# Nanobody variants against a Micromonospora flavin reductase

The site on this Micromonospora flavin reductase mixes greasy leucines and prolines with arginines, histidines and an aspartate, mostly on loops. A binder has to cover nonpolar surface while leaving the neighbouring polar groups either a partner or access to water.

Target sequence: MSVPHTPLRPLWLCRSCAAPWPCAPARLRLLQEYADDRVTLLVHLGGMLHDAAGELHRLHPDDGPTPTQLFTRFLGWAMRSTHPDRVPYPKI

Starting nanobody (VHH): QVQLQESGGGLVQAGGSLRLSCTTSGRTSKLAGMSWFRQAPGEEREFVGAIYLIDGRKDYADSVKGRFTISRDNAKNTFYLQMNSLKTEDTAVYYCAAFVPIVGGGYEIRAYWGQGTQVTVSS

Predicted complex (target, then binder):
């Protein structure tokens, strides 16, 4: 049984590769799973952003992530361009 | 920055026990946590367990829960993995990892890895 690329909480590292979650394989899998439902993906990632914000700040109250850092990490790669021929670039 | 050295791996019969050690050194003094991962041949690396240093909480993969215990010796900067009731499916290279907050780099936690120690469980 393979271990998926899911978050190791509360540090939000990938349980498989220990890169910051969402790692490149997790991003690719999520884009594939939600290929026809980007709104649901963004809602899901927004919930995970909320959880990560609380948990990372609890770990480091004086040095937690900014809203811009959280947006870039959890949502920015999943946002679709307004032009129909454009697709988000996967991150490695 | 952070240097990690594992020791204690080896060959052990199923049902036996083994204790792995991970000694940390280097210039950074702030760790968010320490963990053990393992990788069997042909498989992806998988999480085994962690200790989170801000609150002392421990977390374990379901496959090792109740059999493996993580502990630390603050005085020696050493973390341990006590492995009991070993099974042949526990055979893998075991890595320790230090979780280090990256200041000024967008606040990420990064893993730094040891070189690994082989554990082989024979039937």

All structures and outcomes here are computed, and none comes from an experiment. Residues are numbered sequentially along each chain, not by an antibody scheme. Mutations are always in the binder, and each mutant is built on and compared with the baseline, the best design so far.

1. D59K reverses the charge of a CDR2 aspartate that grazes target L8, R9 and R15. Scoring it suggests poorer binding, and the starting design remains the baseline. The mutant cannot be placed reliably on the target, so its contacts are unknown. A lysine near two target arginines is probably repelled.

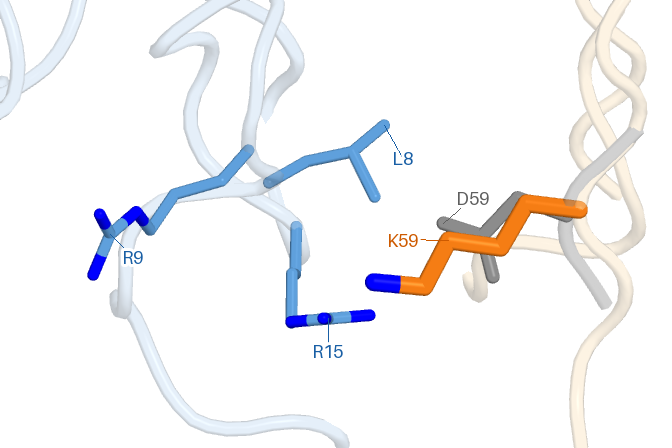
D59K is shown with the old side chain in gray, the new one in orange, and target L8, R9 and R15 in blue. Dashes in these pictures mark polar contacts in a single prediction; only those that persist from model to model count as bonds in the text.

2. A111I enlarges a CDR3 alanine that lightly touches target A18. Should it be adopted, the target is expected to be held more weakly, so alanine stays. No dependable model of the complex emerges. There may be too little room here for a branched side chain.

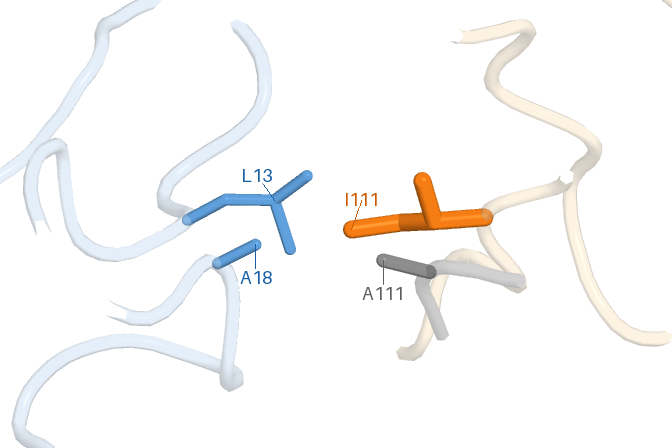
A111I is shown with target L13 and A18.

3. D59N puts a neutral amide in place of the aspartate bordering target L8, R9 and R15. It makes predicted binding weaker and is dropped. The binding geometry is uncertain, but asparagine is about the size of aspartate, which suggests that the negative charge itself matters.

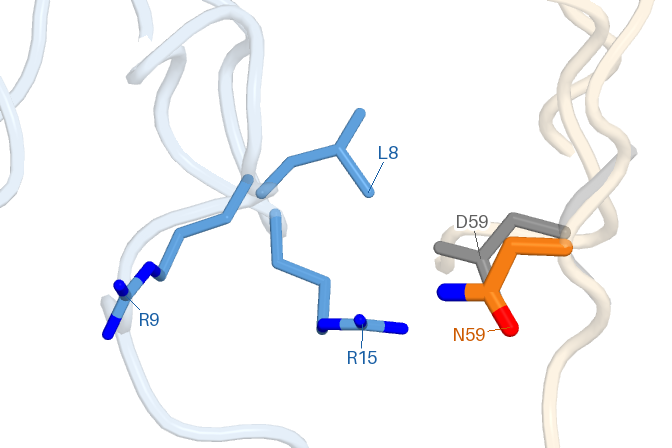
D59N, overlaid on the earlier design's pose, is shown with target L8, R9 and R15.

4. F99E replaces a CDR3 ring that rests on target L11 and L13 with an acid. Bearing this mutation, the binder is predicted to bind less strongly, and F99 is kept. The new contacts cannot be assigned. Glutamate likely gives up nonpolar packing and pays to shed water beside two leucines.

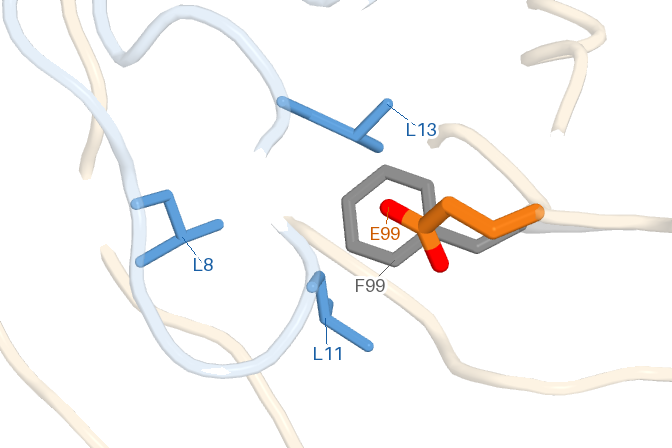
F99E is shown with target L8, L11 and L13.

5. I54L reshapes a CDR2 side chain lying against target L59, while V103T adds a hydroxyl at a CDR3 position with no lasting target contact. Scoring the pair suggests roughly unchanged binding, and neither is carried forward. Binder L54 still meets target L59, and T103 just brushes target D63, so the interface seems little altered.

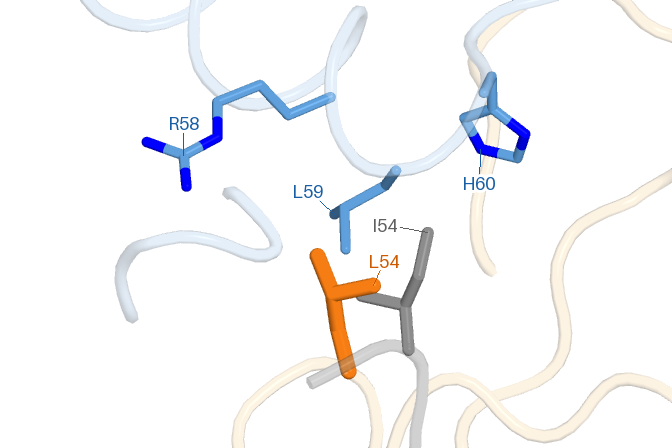
I54L is shown with target R58, L59 and H60.

6. F99Y adds a hydroxyl to the ring covering target L11 and L13. Should it be adopted, the predicted hold on the target is weaker, so the baseline stands. Modelling yields no trustworthy placement. Together with F99E, this suggests that the leucine patch tolerates polar groups poorly, even on an aromatic ring.

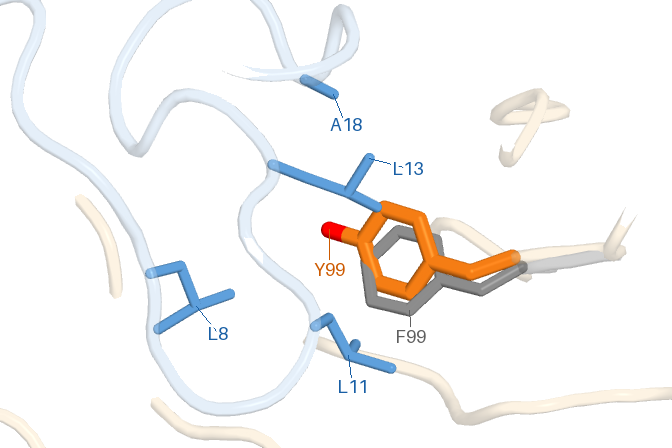
F99Y is shown with target L8, L11, L13 and A18.

7. A32R and Y52R replace a CDR1 alanine that skims target L11 and a CDR2 tyrosine that sits against target P10 and L11. They make computed binding weaker and are discarded. No convincing bound arrangement is found. Two long, charged side chains probably suit this nonpolar stretch badly, though their effects cannot be separated.

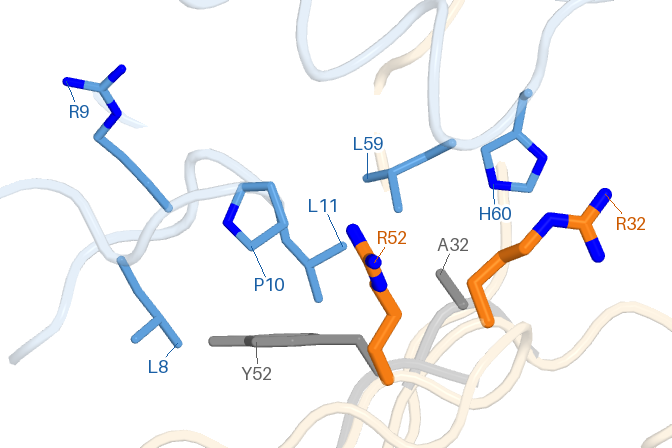
Y52R and A32R, overlaid on the earlier design's pose, are shown with target L8 to L11, L59 and H60.

8. Y107Q removes a CDR3 ring lying along target D63, G64 and P65, and A111V enlarges the alanine near target A18. With both, the binder is modelled to bind less strongly, and neither is kept. Its position on the target is unresolved. Losing the flat ring could be responsible, as could crowding of the kind suspected for A111I.

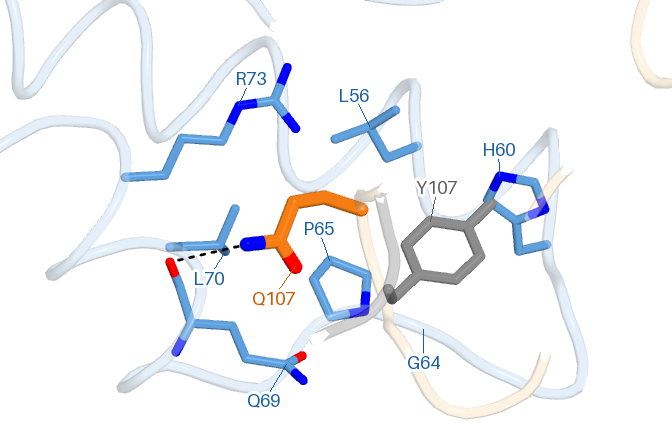
Y107Q is shown with target residues including L56, H60, G64 and P65.

9. I54L, at the contact with target L59, is paired with D59Y, at the edge of target L8, R9 and R15. Scoring them suggests poorer binding, leaving the baseline as it is. The model is too uncertain to supply contacts. D59Y is the likelier cause, since I54L is tolerated in mutant 5 and the other replacements of this aspartate also fare worse.

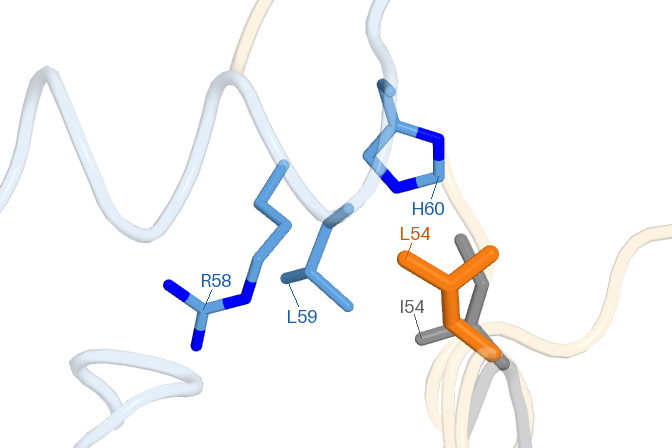
I54L is shown with target R58, L59 and H60.

10. L31R and M34N put polar side chains at two CDR1 positions that do not consistently reach the target. Should they be adopted, the target is expected to be held about equally tightly, and the baseline is retained. Neither new residue engages the target, which probably explains the indifference.

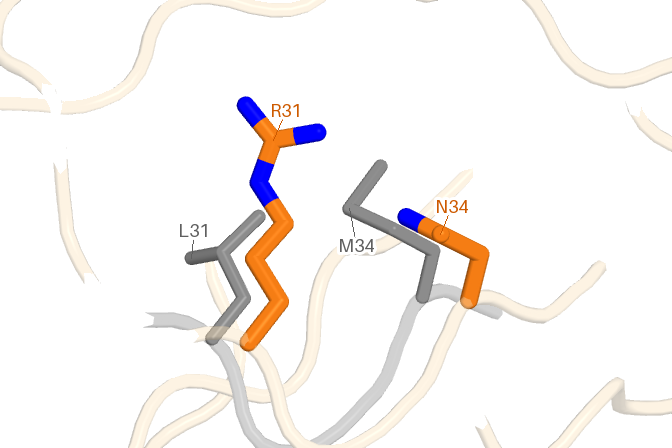
L31R and M34N are shown, with no target residue near enough to draw.

11. D55E lengthens a CDR2 acid that has no regular partner on the target, and P101L replaces a CDR3 proline resting on target H60. Together they make predicted binding stronger, and this mutant becomes the baseline. E55 forms a salt bridge with target R58, while L101 keeps the contact with target H60. Elsewhere, binder K30 gains a salt bridge to target D63, and binder A32 settles against target L11. The longer acid's reach may help, and removing proline may let CDR3 adjust, but neither mutation is tested alone.

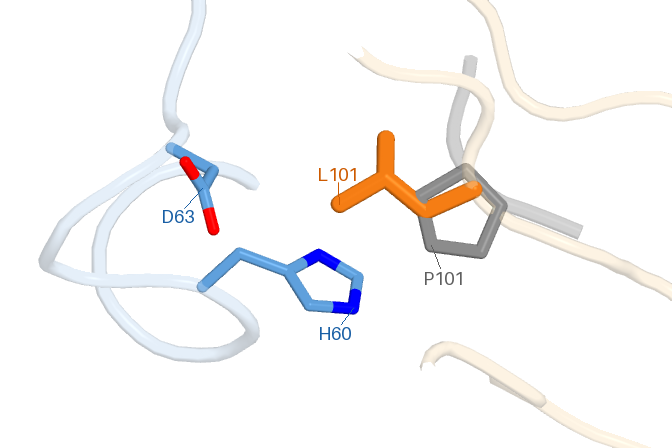
P101L is shown with target H60 and D63.

12. K30R exchanges the CDR1 lysine paired with target D63, and L101A shortens the leucine against target H60. Bearing both, the binder has about the same predicted affinity, so the baseline does not move. R30 keeps the salt bridge and A101 still touches target H60. Binder Y107 gains packing and a hydrogen bond with that histidine but stops packing against target D63. Either a large side chain is unnecessary at position 101, or the changes offset each other.

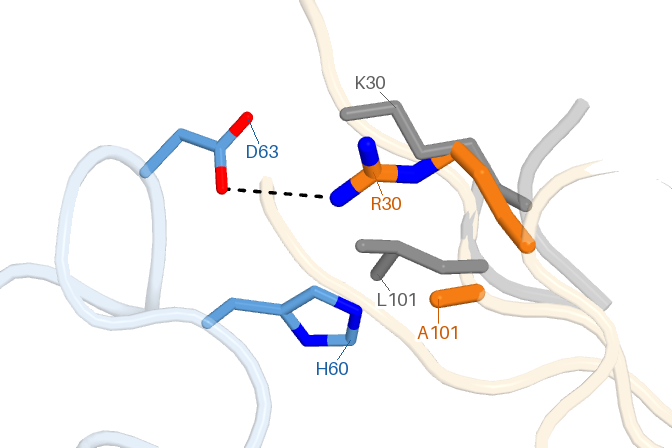
K30R and L101A are shown with target H60 and D63.

13. Y52F removes the hydroxyl from a tyrosine that covers target P10 and L11 and, in this baseline, hydrogen-bonds to the backbone of target R9. Scoring it suggests better binding, and it joins the baseline. F52 loses the hydrogen bond but keeps both packing contacts and adds target L8. The plain ring probably fits this nonpolar stretch more closely, and the hydrogen bond may not have repaid the cost of taking the hydroxyl out of water.

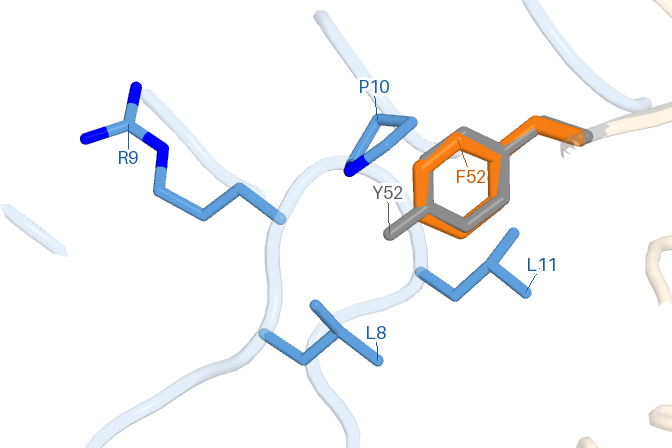
Y52F is shown with target L8, R9, P10 and L11.

14. Y107G deletes a side chain that spans target L56, D63, G64 and P65 and hydrogen-bonds to target H60. Should it be adopted, the target is predicted to be held more weakly, so tyrosine stays. G107 makes only a backbone-to-backbone hydrogen bond with target D63, and binder K30 loses its salt bridge to that residue. The new bond apparently cannot replace the ring's broad contact, and glycine may also loosen the loop.

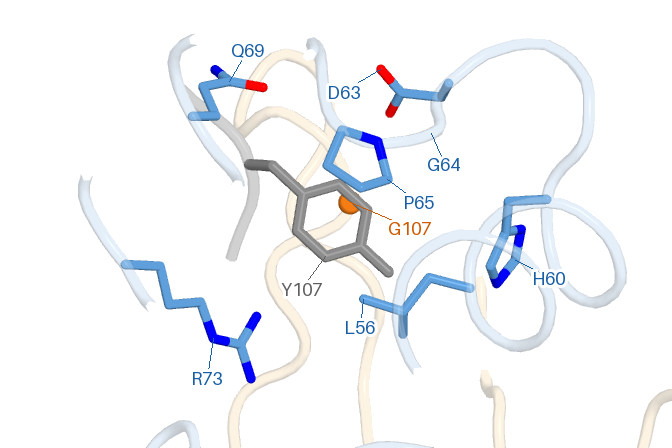
Y107G is shown with target residues including L56, H60, D63, G64 and P65.

15. K30R and V103T both lie by target D63, which the lysine binds through a salt bridge and the valine only grazes. They make computed binding stronger, and both enter the baseline. R30 preserves the salt bridge, T103 packs against target D63, and binder Y107 gains packing on target H60. Arginine and threonine may together give the aspartate a better polar setting. Each also appears in an earlier mutant with no clear effect, so the benefit may depend on the pairing or the surrounding sequence.

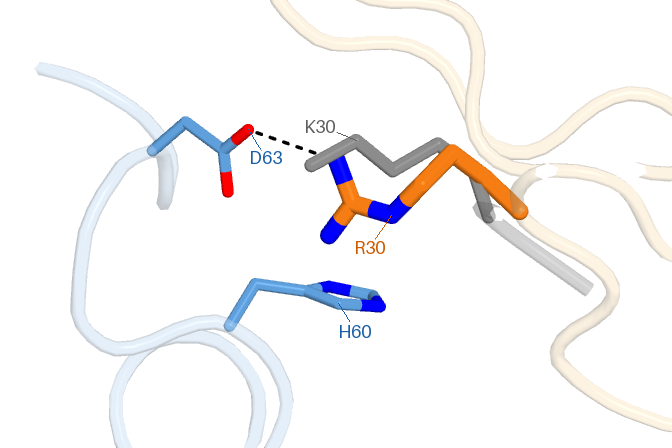
K30R is shown with target H60 and D63.

16. F52L removes the ring over target L8, P10 and L11, and I109M replaces a CDR3 isoleucine set against target L11, L13 and H60. With these mutations, the binder is predicted to bind far less strongly, and both are rejected. L52 no longer reaches target L8, and M109 loses target L11. Also gone are the packing of binder A32 on target L11, that of binder E44 on target H5, and the hydrogen bond from binder Y107 to target H60. Both replacements are hydrophobic, so shape is the likely problem, though either could dominate.

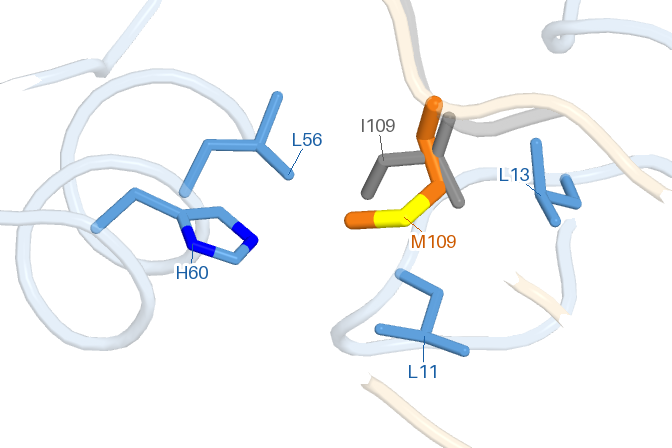
I109M is shown with target L11, L13, L56 and H60.

17. E55L and R57H alter CDR2, where the glutamate now only skirts target P10, R58 and L59, and the arginine brushes target R9 and P10. Scoring the pair suggests essentially unchanged binding, and neither is adopted. L55 packs against target P10 and L59, H57 against target P10, and binder I54 gains target H60. The added contacts do not explain the lack of improvement.

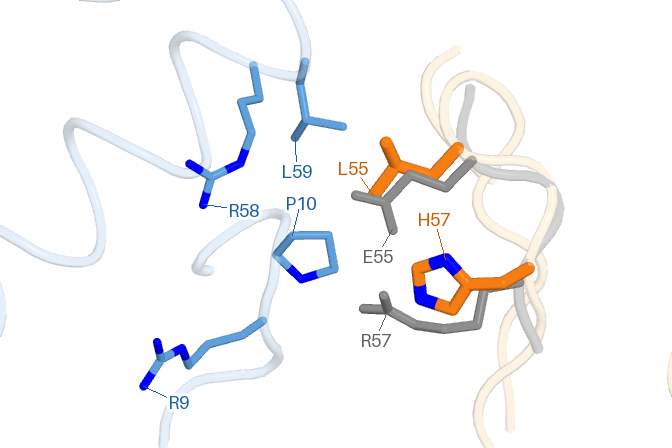
E55L and R57H are shown with target R9, P10, R58 and L59.

The best design overall is mutant 15, which carries K30R, Y52F, D55E, P101L and V103T. Its predicted binding is far better than that of the starting design, and its interface is modelled with confidence.

Final sequence: QVQLQESGGGLVQAGGSLRLSCTTSGRTSRLAGMSWFRQAPGEEREFVGAIFLIEGRKDYADSVKGRFTISRDNAKNTFYLQMNSLKTEDTAVYYCAAFVLITGGGYEIRAYWGQGTQVTVSS

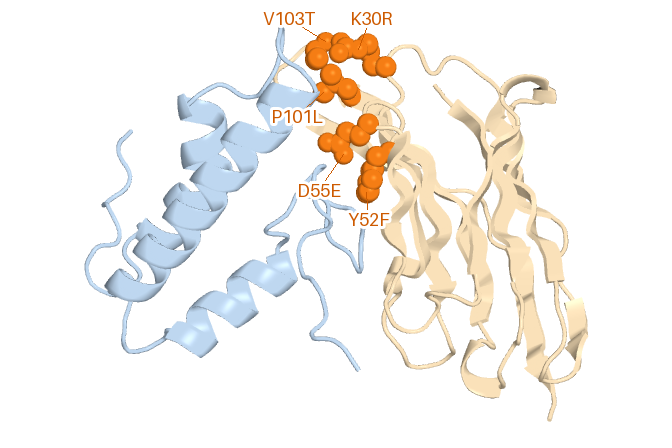
The whole final complex is shown with the target in pale blue, the binder in pale orange, and the side chains that differ from the start as orange spheres.

The predictions favor a closely fitted nonpolar core over target L8, P10, L11 and L13, supplied by binder F52, F99 and I109, with A32 alongside. Phenylalanine is preferred to tyrosine at both 52 and 99. Around target H60 and D63, they favor tyrosine at binder position 107 and the combination of R30 and T103, while position 101 appears to accept leucine or alanine. Binder position 59 is best left as aspartate, which forms a salt bridge with target R15 in the final model.

Binder I54 covers target L59, and the framework adds contacts that no mutant probes: F37 and F47 around target R15, E44 at target H5, and W113 at target A18. Binder positions 31, 34, 55 and 57 appear tolerant in the pairs tried. The predictions argue against putting polar or charged groups into the nonpolar core, reshaping it with F52L and I109M together, removing the acid at 59 or the ring at 107, and adding branched bulk at 111.